# Minibinder variants against UPF0250 protein C5O18_04235

The target is UPF0250 protein C5O18_04235 from Gammaproteobacteria.

Target sequence: MTTKSTDIQNEELWQFPVAAYPLKVMGEARFPLAQIVADIIRRHVPDFDPATIEMQPSSKGTYVSVRATFPVERKEQINGLYADLAAEPAVKMAL

Starting binder: SLYSILKKLVDSFFDLLKKNPKNAKKVAEYLIELKKKDKEIFARVIKLAVKKIFGASGEEFEKFANDFTEELRESDEDIKLFVKALQ

Co-folded model of the target and the binder:
């Protein structure tokens, strides 16, 4: 799944600011996915520390999962983040 | 058939999630319990949900779906994230 809509349709599920927004991204192991995802997060969360990204290969090694947690002040940051993830060829799925 | 039953189940998840955002917790809890009861049925349900999202089949799809399903087997938190992403 490349992504969902760029608009958060369920605003009542997220009350901003969100202190610890959880993001998980999966992509093929041949890509530098952690760096790619960190760069995308920084476009929307300028203070994001890429050293906090957790990366784990899939059981078969073909895919990698990247996890990040960061504060989000406004829904526009989330909408822009998922739009950029959807446009990124290295991203197979963003949760 | 089993396939038909599971496909209807998966379709109902998407319908419930569209109707009311608060159904996400119920769907996630159902999947977490299903995982405990029958890992093979859980895997089939997850793969059907992923297939509905991608609209795809074939070897590349099967490799990704298998890896993704294994990640969800190992983490209830990832099941919750997945369900929220279906909305």

Each effect reflects how a structure prediction model rates the interface, so structures and outcomes alike are computed, not measured.

## Helix 2 and the target's N-terminal segment

Trial 1 makes P21E in the starting binder, which serves as the template, the best design so far. Binder P21, in helix 2, rests against target N10 and L13. The variant is predicted to bind worse and is dropped. It cannot be placed reliably, but a flexible, charged glutamate may suit the leucine less than a compact proline ring does.

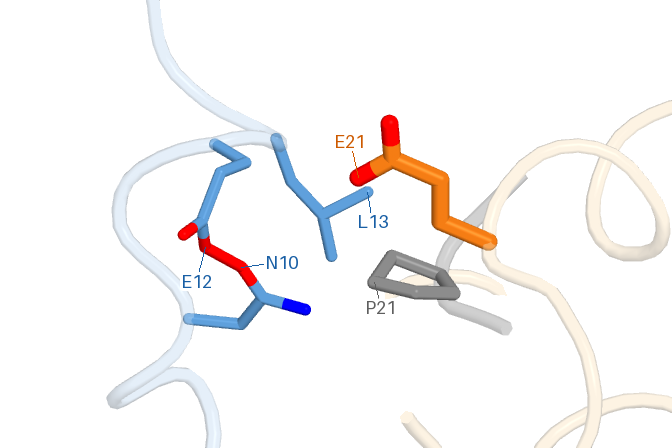
P21E, with the old side chain gray, the new one orange and target N10, E12 and L13 blue. These views use one predicted model apiece and draw its polar contacts as dashes; some don't hold up in repeat predictions, and the text doesn't count them.

## Helix 4 and the target's strands

Trial 2 makes F64S in helix 4, where the ring lies against target M26, Y63, K92 and M93. The change is predicted to destabilize the complex greatly. Its contacts are uncertain, but serine is probably too small and polar to cover this largely nonpolar patch.

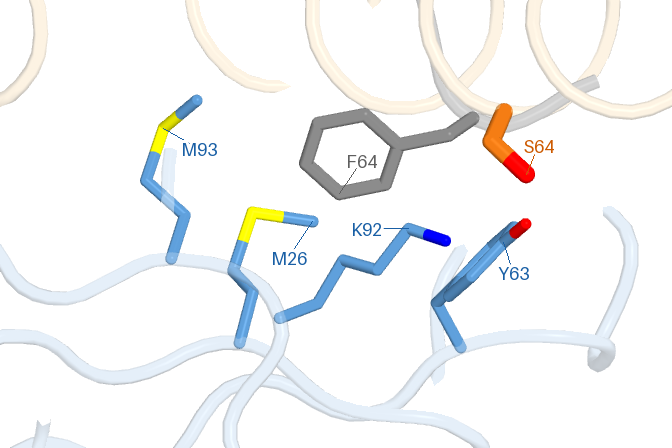
F64S overlaid on the template's pose, with target M26, Y63, K92 and M93.

Trial 3 makes E71S. Binder E71 forms a salt bridge with target K24, touches M26 and hydrogen-bonds to S65. The predicted effect is negative. No dependable pose emerges, though serine likely lacks the reach to span these residues.

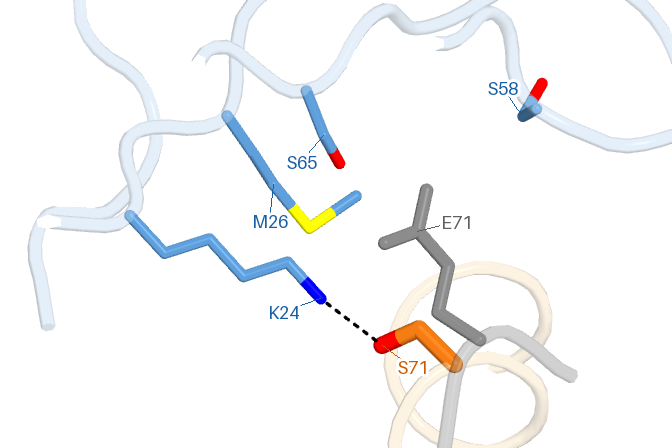
E71S with target K24, M26, S58 and S65.

Trial 4, F64E, returns to the ring covering target M26, Y63, K92 and M93. It is predicted to be strongly deleterious. The geometry is unresolved, but burying a carboxylate against methionines plausibly costs more than the nearby lysine could repay.

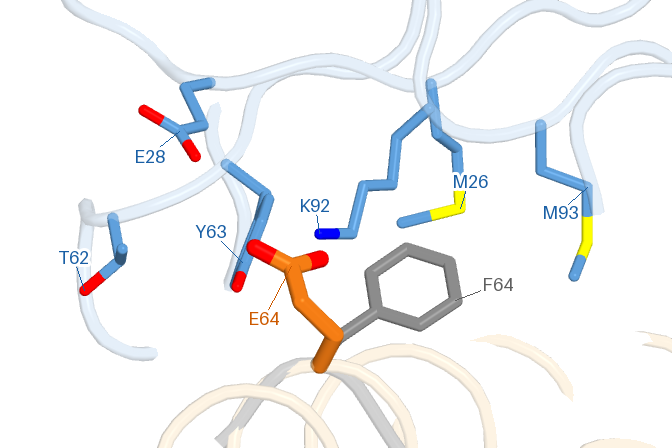
F64E overlaid on the template's pose, with target M26, E28, Y63, K92 and M93.

Trial 5 makes E60F, replacing a binder carboxylate that sits near the like-charged target E28. The variant is predicted to bind far worse and has no trustworthy placement. Removing a repulsion would ordinarily help, so the contacts do not explain this.

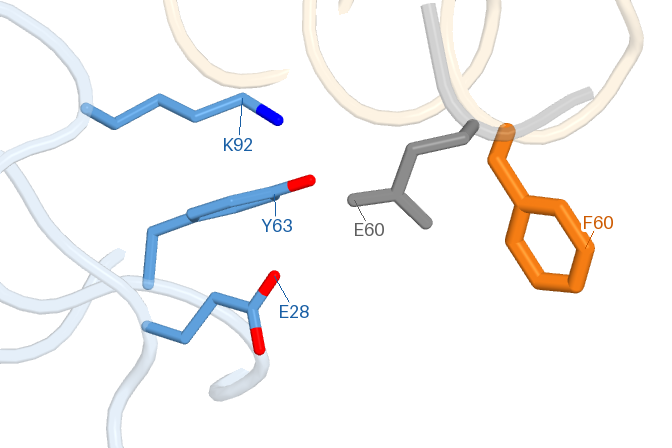
E60F overlaid on the template's pose, with target E28, Y63 and K92.

Trial 6 combines E60D+F64M, shortening the acid near target E28 and replacing the ring on target M26, Y63, K92 and M93. The pair is predicted to impair binding, so the template stands. Methionine may fill the patch less well than a flat ring, but the pose is uncertain and neither change is isolated.

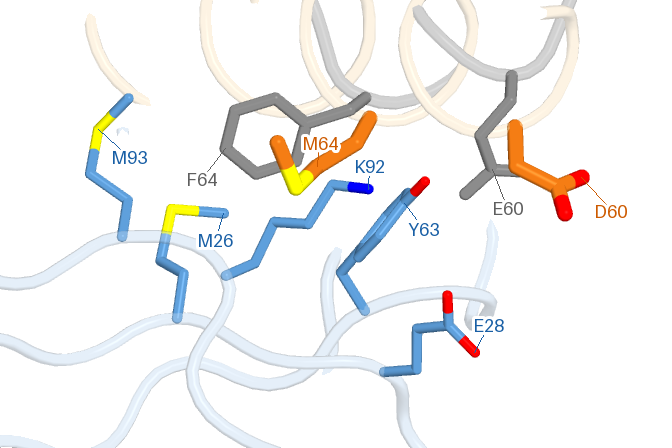
E60D+F64M overlaid on the template's pose, with target M26, E28, Y63, K92 and M93.

## Helix 5 and the rim

Trial 7 makes F82I+K84Y in helix 5, where binder F82 grazes target L95 and binder K84 grazes target L13. The predicted effect is negative. With such faint original contacts and no reliable new ones, the cause cannot be assigned to either change.

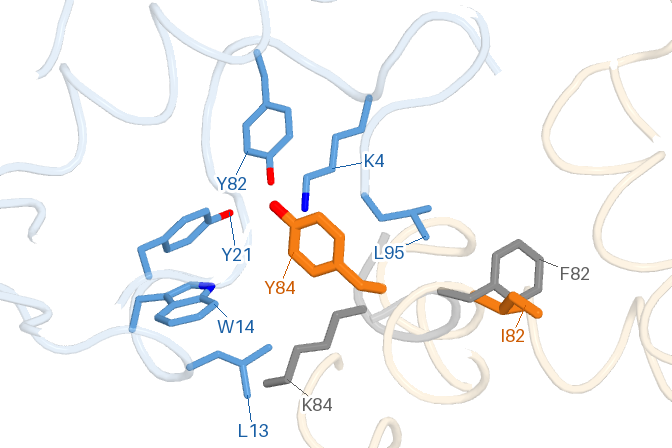
F82I+K84Y overlaid on the template's pose, with target L13, W14, Y21, Y82 and L95.

Trial 8 makes P21D+Q87T. Binder P21 lies against target N10 and L13, while the binder's terminal Q87 only brushes those residues and target Q9. The pair is predicted to destabilize the complex severely, and its placement is unclear. As in trial 1, an acid may be a poor substitute for the proline, although Q87T could contribute.

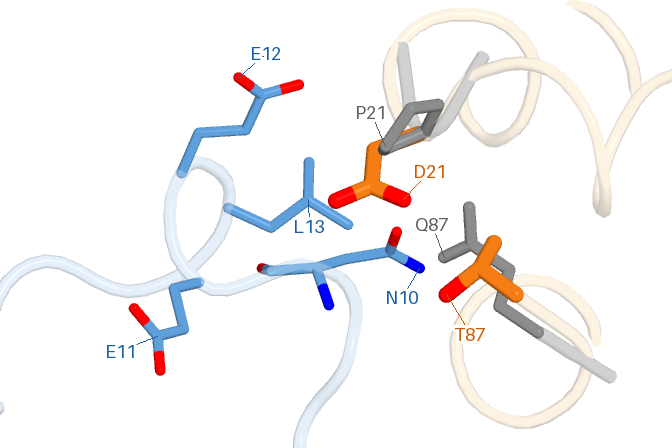
P21D+Q87T overlaid on the template's pose, with target N10, E11, E12 and L13.

Trial 9, I53V, trims a helix 3 side chain that touches target M1. It is predicted to be neutral and is not carried forward. Valine makes no lasting target contact, which suggests that touching the target's first residue matters little.

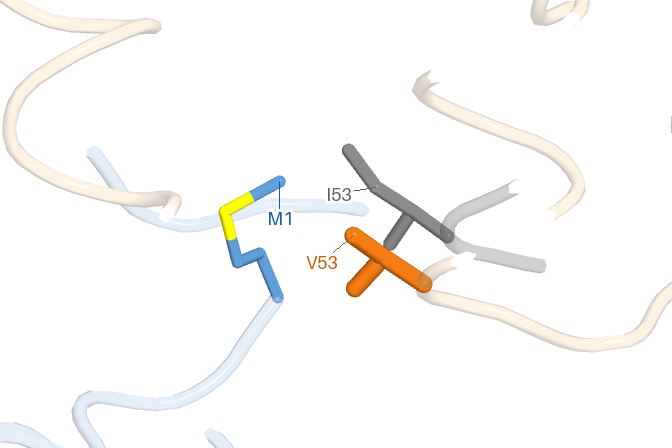
I53V with target M1.

## Around target K24

Trial 10 makes E71M, replacing the glutamate that pairs with target K24 and contacts M26 and S65. The change is predicted to improve binding, and this variant becomes the template. The binder shifts its pose, and its M71 lies along target K24. Together with E71S, this suggests that reach matters more here than charge, since methionine can nestle against the lysine's hydrocarbon stem.

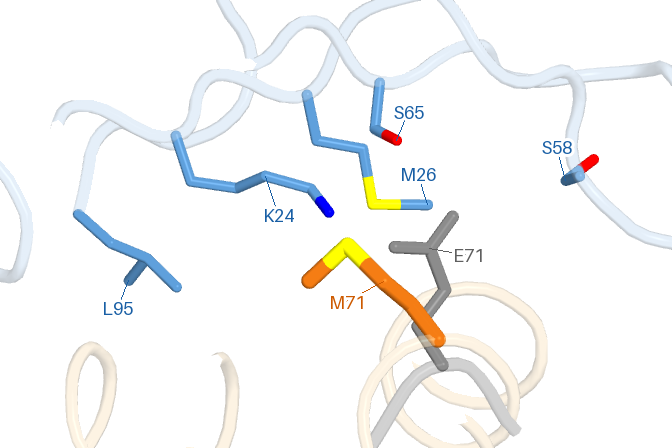
E71M with target K24, M26, S58, S65 and L95.

Trial 11 makes I53A+D78T. In the new template, binder I53 has no persistent target contact, while binder D78 leans on target K24 and forms salt bridges with K24 and R67. The variant is predicted to bind far worse. Its pose is unresolved. Losing the salt bridges is the likeliest cause, though I53A might also loosen the binder's own packing.

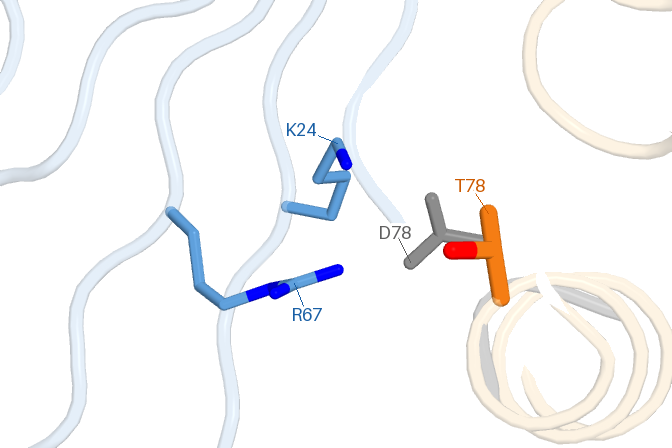
D78T overlaid on the template's pose, with target K24 and R67.

## Helix 1 and the edge of helix 4

Trial 12 makes L2S+D15E in helix 1, where neither residue steadily touches the target. The predicted effect is neutral, and the template is unchanged. The new residues also stay off the target. Elsewhere, binder K84 gains contact with target L13 as binder P21 loses it, perhaps an even trade.

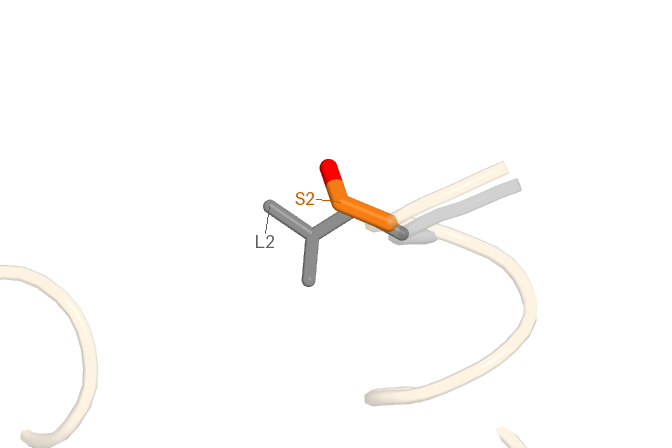
L2S, with no target residue near enough to draw.

Trial 13, E60Y, again replaces the binder acid near target E28. It is predicted to be strongly deleterious, with no well-defined pose. Both aromatic replacements thus fare badly, for reasons the contacts do not reveal.

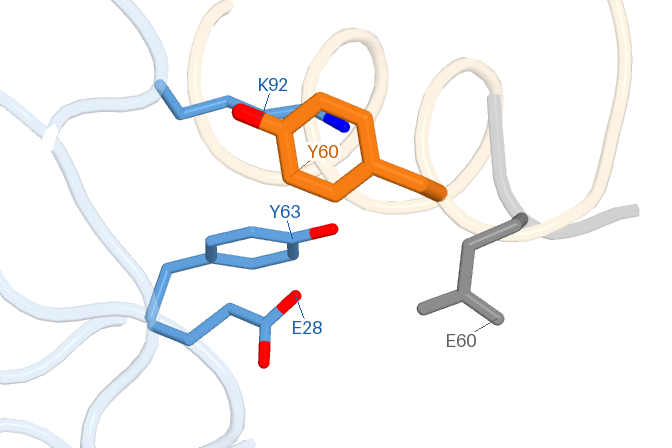
E60Y overlaid on the template's pose, with target E28, Y63 and K92.

Trial 14 makes E70L at a helix 4 position lacking any consistent target contact. The change is predicted to impair binding severely. The variant cannot be positioned with confidence, and no lost contact accounts for the result. This site may simply prefer a polar residue.

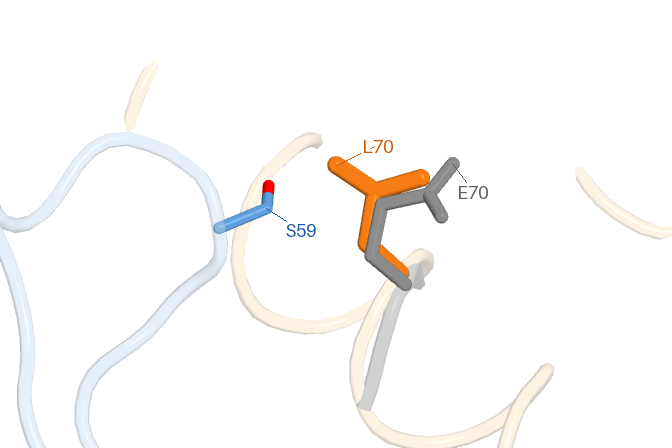
E70L overlaid on the template's pose, with target S59.

## Around the target's C-terminal strand

Trial 15 makes L81I in helix 5, where the leucine sits against target P22 and L95. The predicted effect is strongly negative. The new contacts are uncertain, but isoleucine branches closer to the backbone, so the site probably depends on shape as well as hydrophobicity.

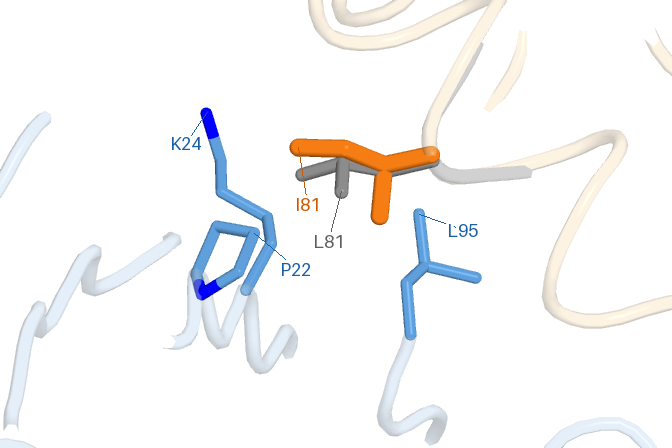
L81I overlaid on the template's pose, with target P22, K24 and L95.

Trial 16, F68V, replaces the helix 4 ring that covers target M26, M93 and L95. The variant is predicted to bind much worse. No reliable arrangement results, and the short valine likely leaves a gap over these nonpolar residues.

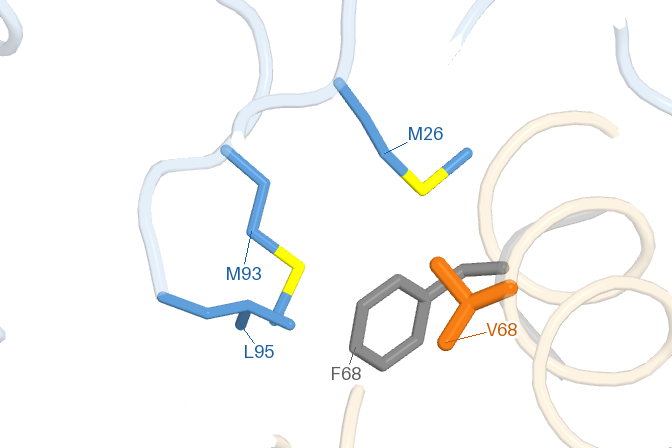
F68V with target M26, M93 and L95.

Trial 17 makes K84Y alone. In this template, binder K84 just brushes target W14. The change is predicted to destabilize the complex greatly. The pose is uncertain, but a rigid ring may fit poorly here, or the positive charge may matter. Either could also have contributed in trial 7.

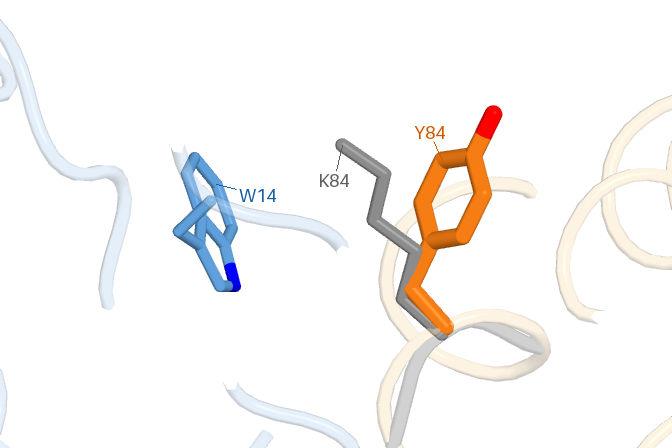
K84Y overlaid on the template's pose, with target W14.

Trial 18 makes K84R at the same lysine beside target W14. It is predicted to be beneficial and joins E71M in the template. Binder R84 lies against target Y21 and hydrogen-bonds to target Y21 and Y82 and to the backbone of target P22 and L95. Arginine's broad guanidinium group probably bridges acceptors that neither lysine nor tyrosine can engage together.

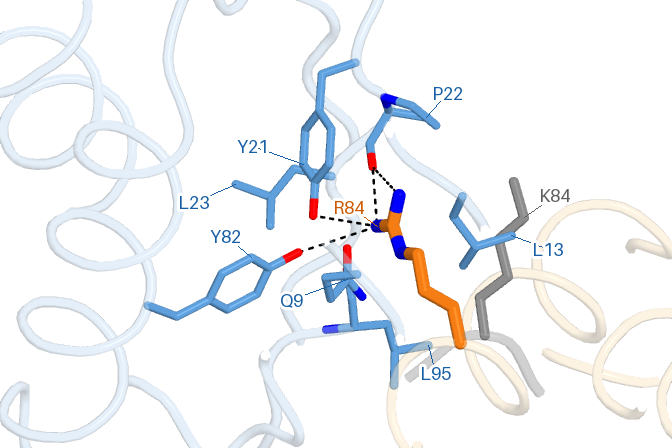
K84R with target Y21, P22, Y82 and L95.

Trial 19 makes F64Y+A85W. Binder F64 covers target M26, Y63, K92 and M93, and binder A85 touches target L95. The pair is predicted to stabilize the complex, and both changes are kept. Binder Y64 retains the ring's contacts and adds a hydrogen bond to the backbone of target K92. Binder W85 spreads across target K4, M93 and L95, and its backbone hydrogen-bonds to K4. Elsewhere, binder P21, K22 and I53 gain contacts with target N10, L13 and K4, respectively. Both the added hydroxyl and the larger nonpolar surface plausibly help, but their shares cannot be separated.

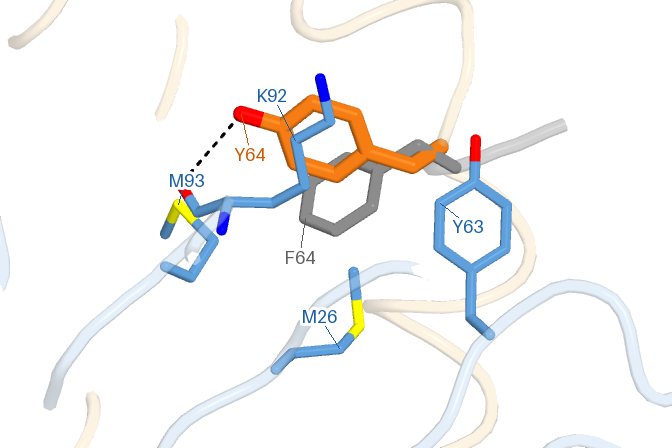
F64Y with target M26, Y63, K92 and M93.

## The whole interface

The best design carries F64Y+E71M+K84R+A85W. It is predicted to bind far better than the start, and its interface is modelled with confidence.

Final binder: SLYSILKKLVDSFFDLLKKNPKNAKKVAEYLIELKKKDKEIFARVIKLAVKKIFGASGEEFEKYANDFTEMLRESDEDIKLFVRWLQ

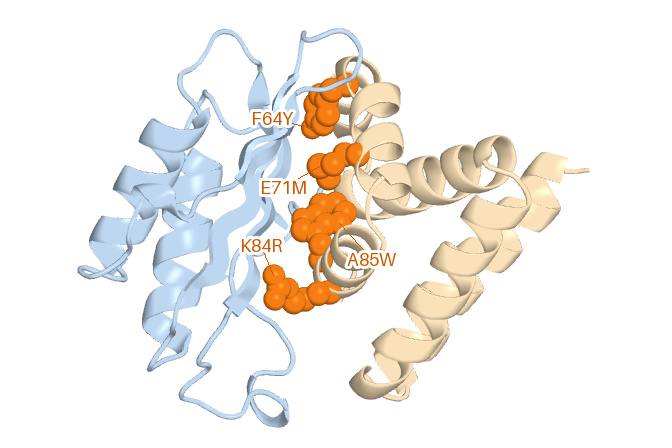
The final complex, with the target pale blue, the binder pale orange and side chains that differ from the start as orange spheres.

The predictions favor a binder whose helices 4 and 5 cover target M26, M93 and L95 with large, mostly nonpolar side chains. That means aromatic rings at binder positions 64 and 68, and leucine at 81 against target P22. Tryptophan at 85 is favored together with tyrosine at 64. Position 71 does best with a long methionine, which in the final model contacts target K24, M26 and S65.

Around this core, the predictions favor arginine at binder position 84 for its hydrogen bonds, and probably aspartate at 78 opposite target K24 and R67. They also favor keeping binder P21 against target N10 and L13. In the final model, binder D67 and E70 hydrogen-bond to target S58 and S59, respectively, which supports keeping that edge polar.

On the binder, the predictions argue against small or acidic residues at 64, short ones at 68 and 71, isoleucine at 81, tyrosine at 84 and acids at 21. They also disfavor aromatics at 60 and leucine at 70, even though the template's contacts give little warning at either position.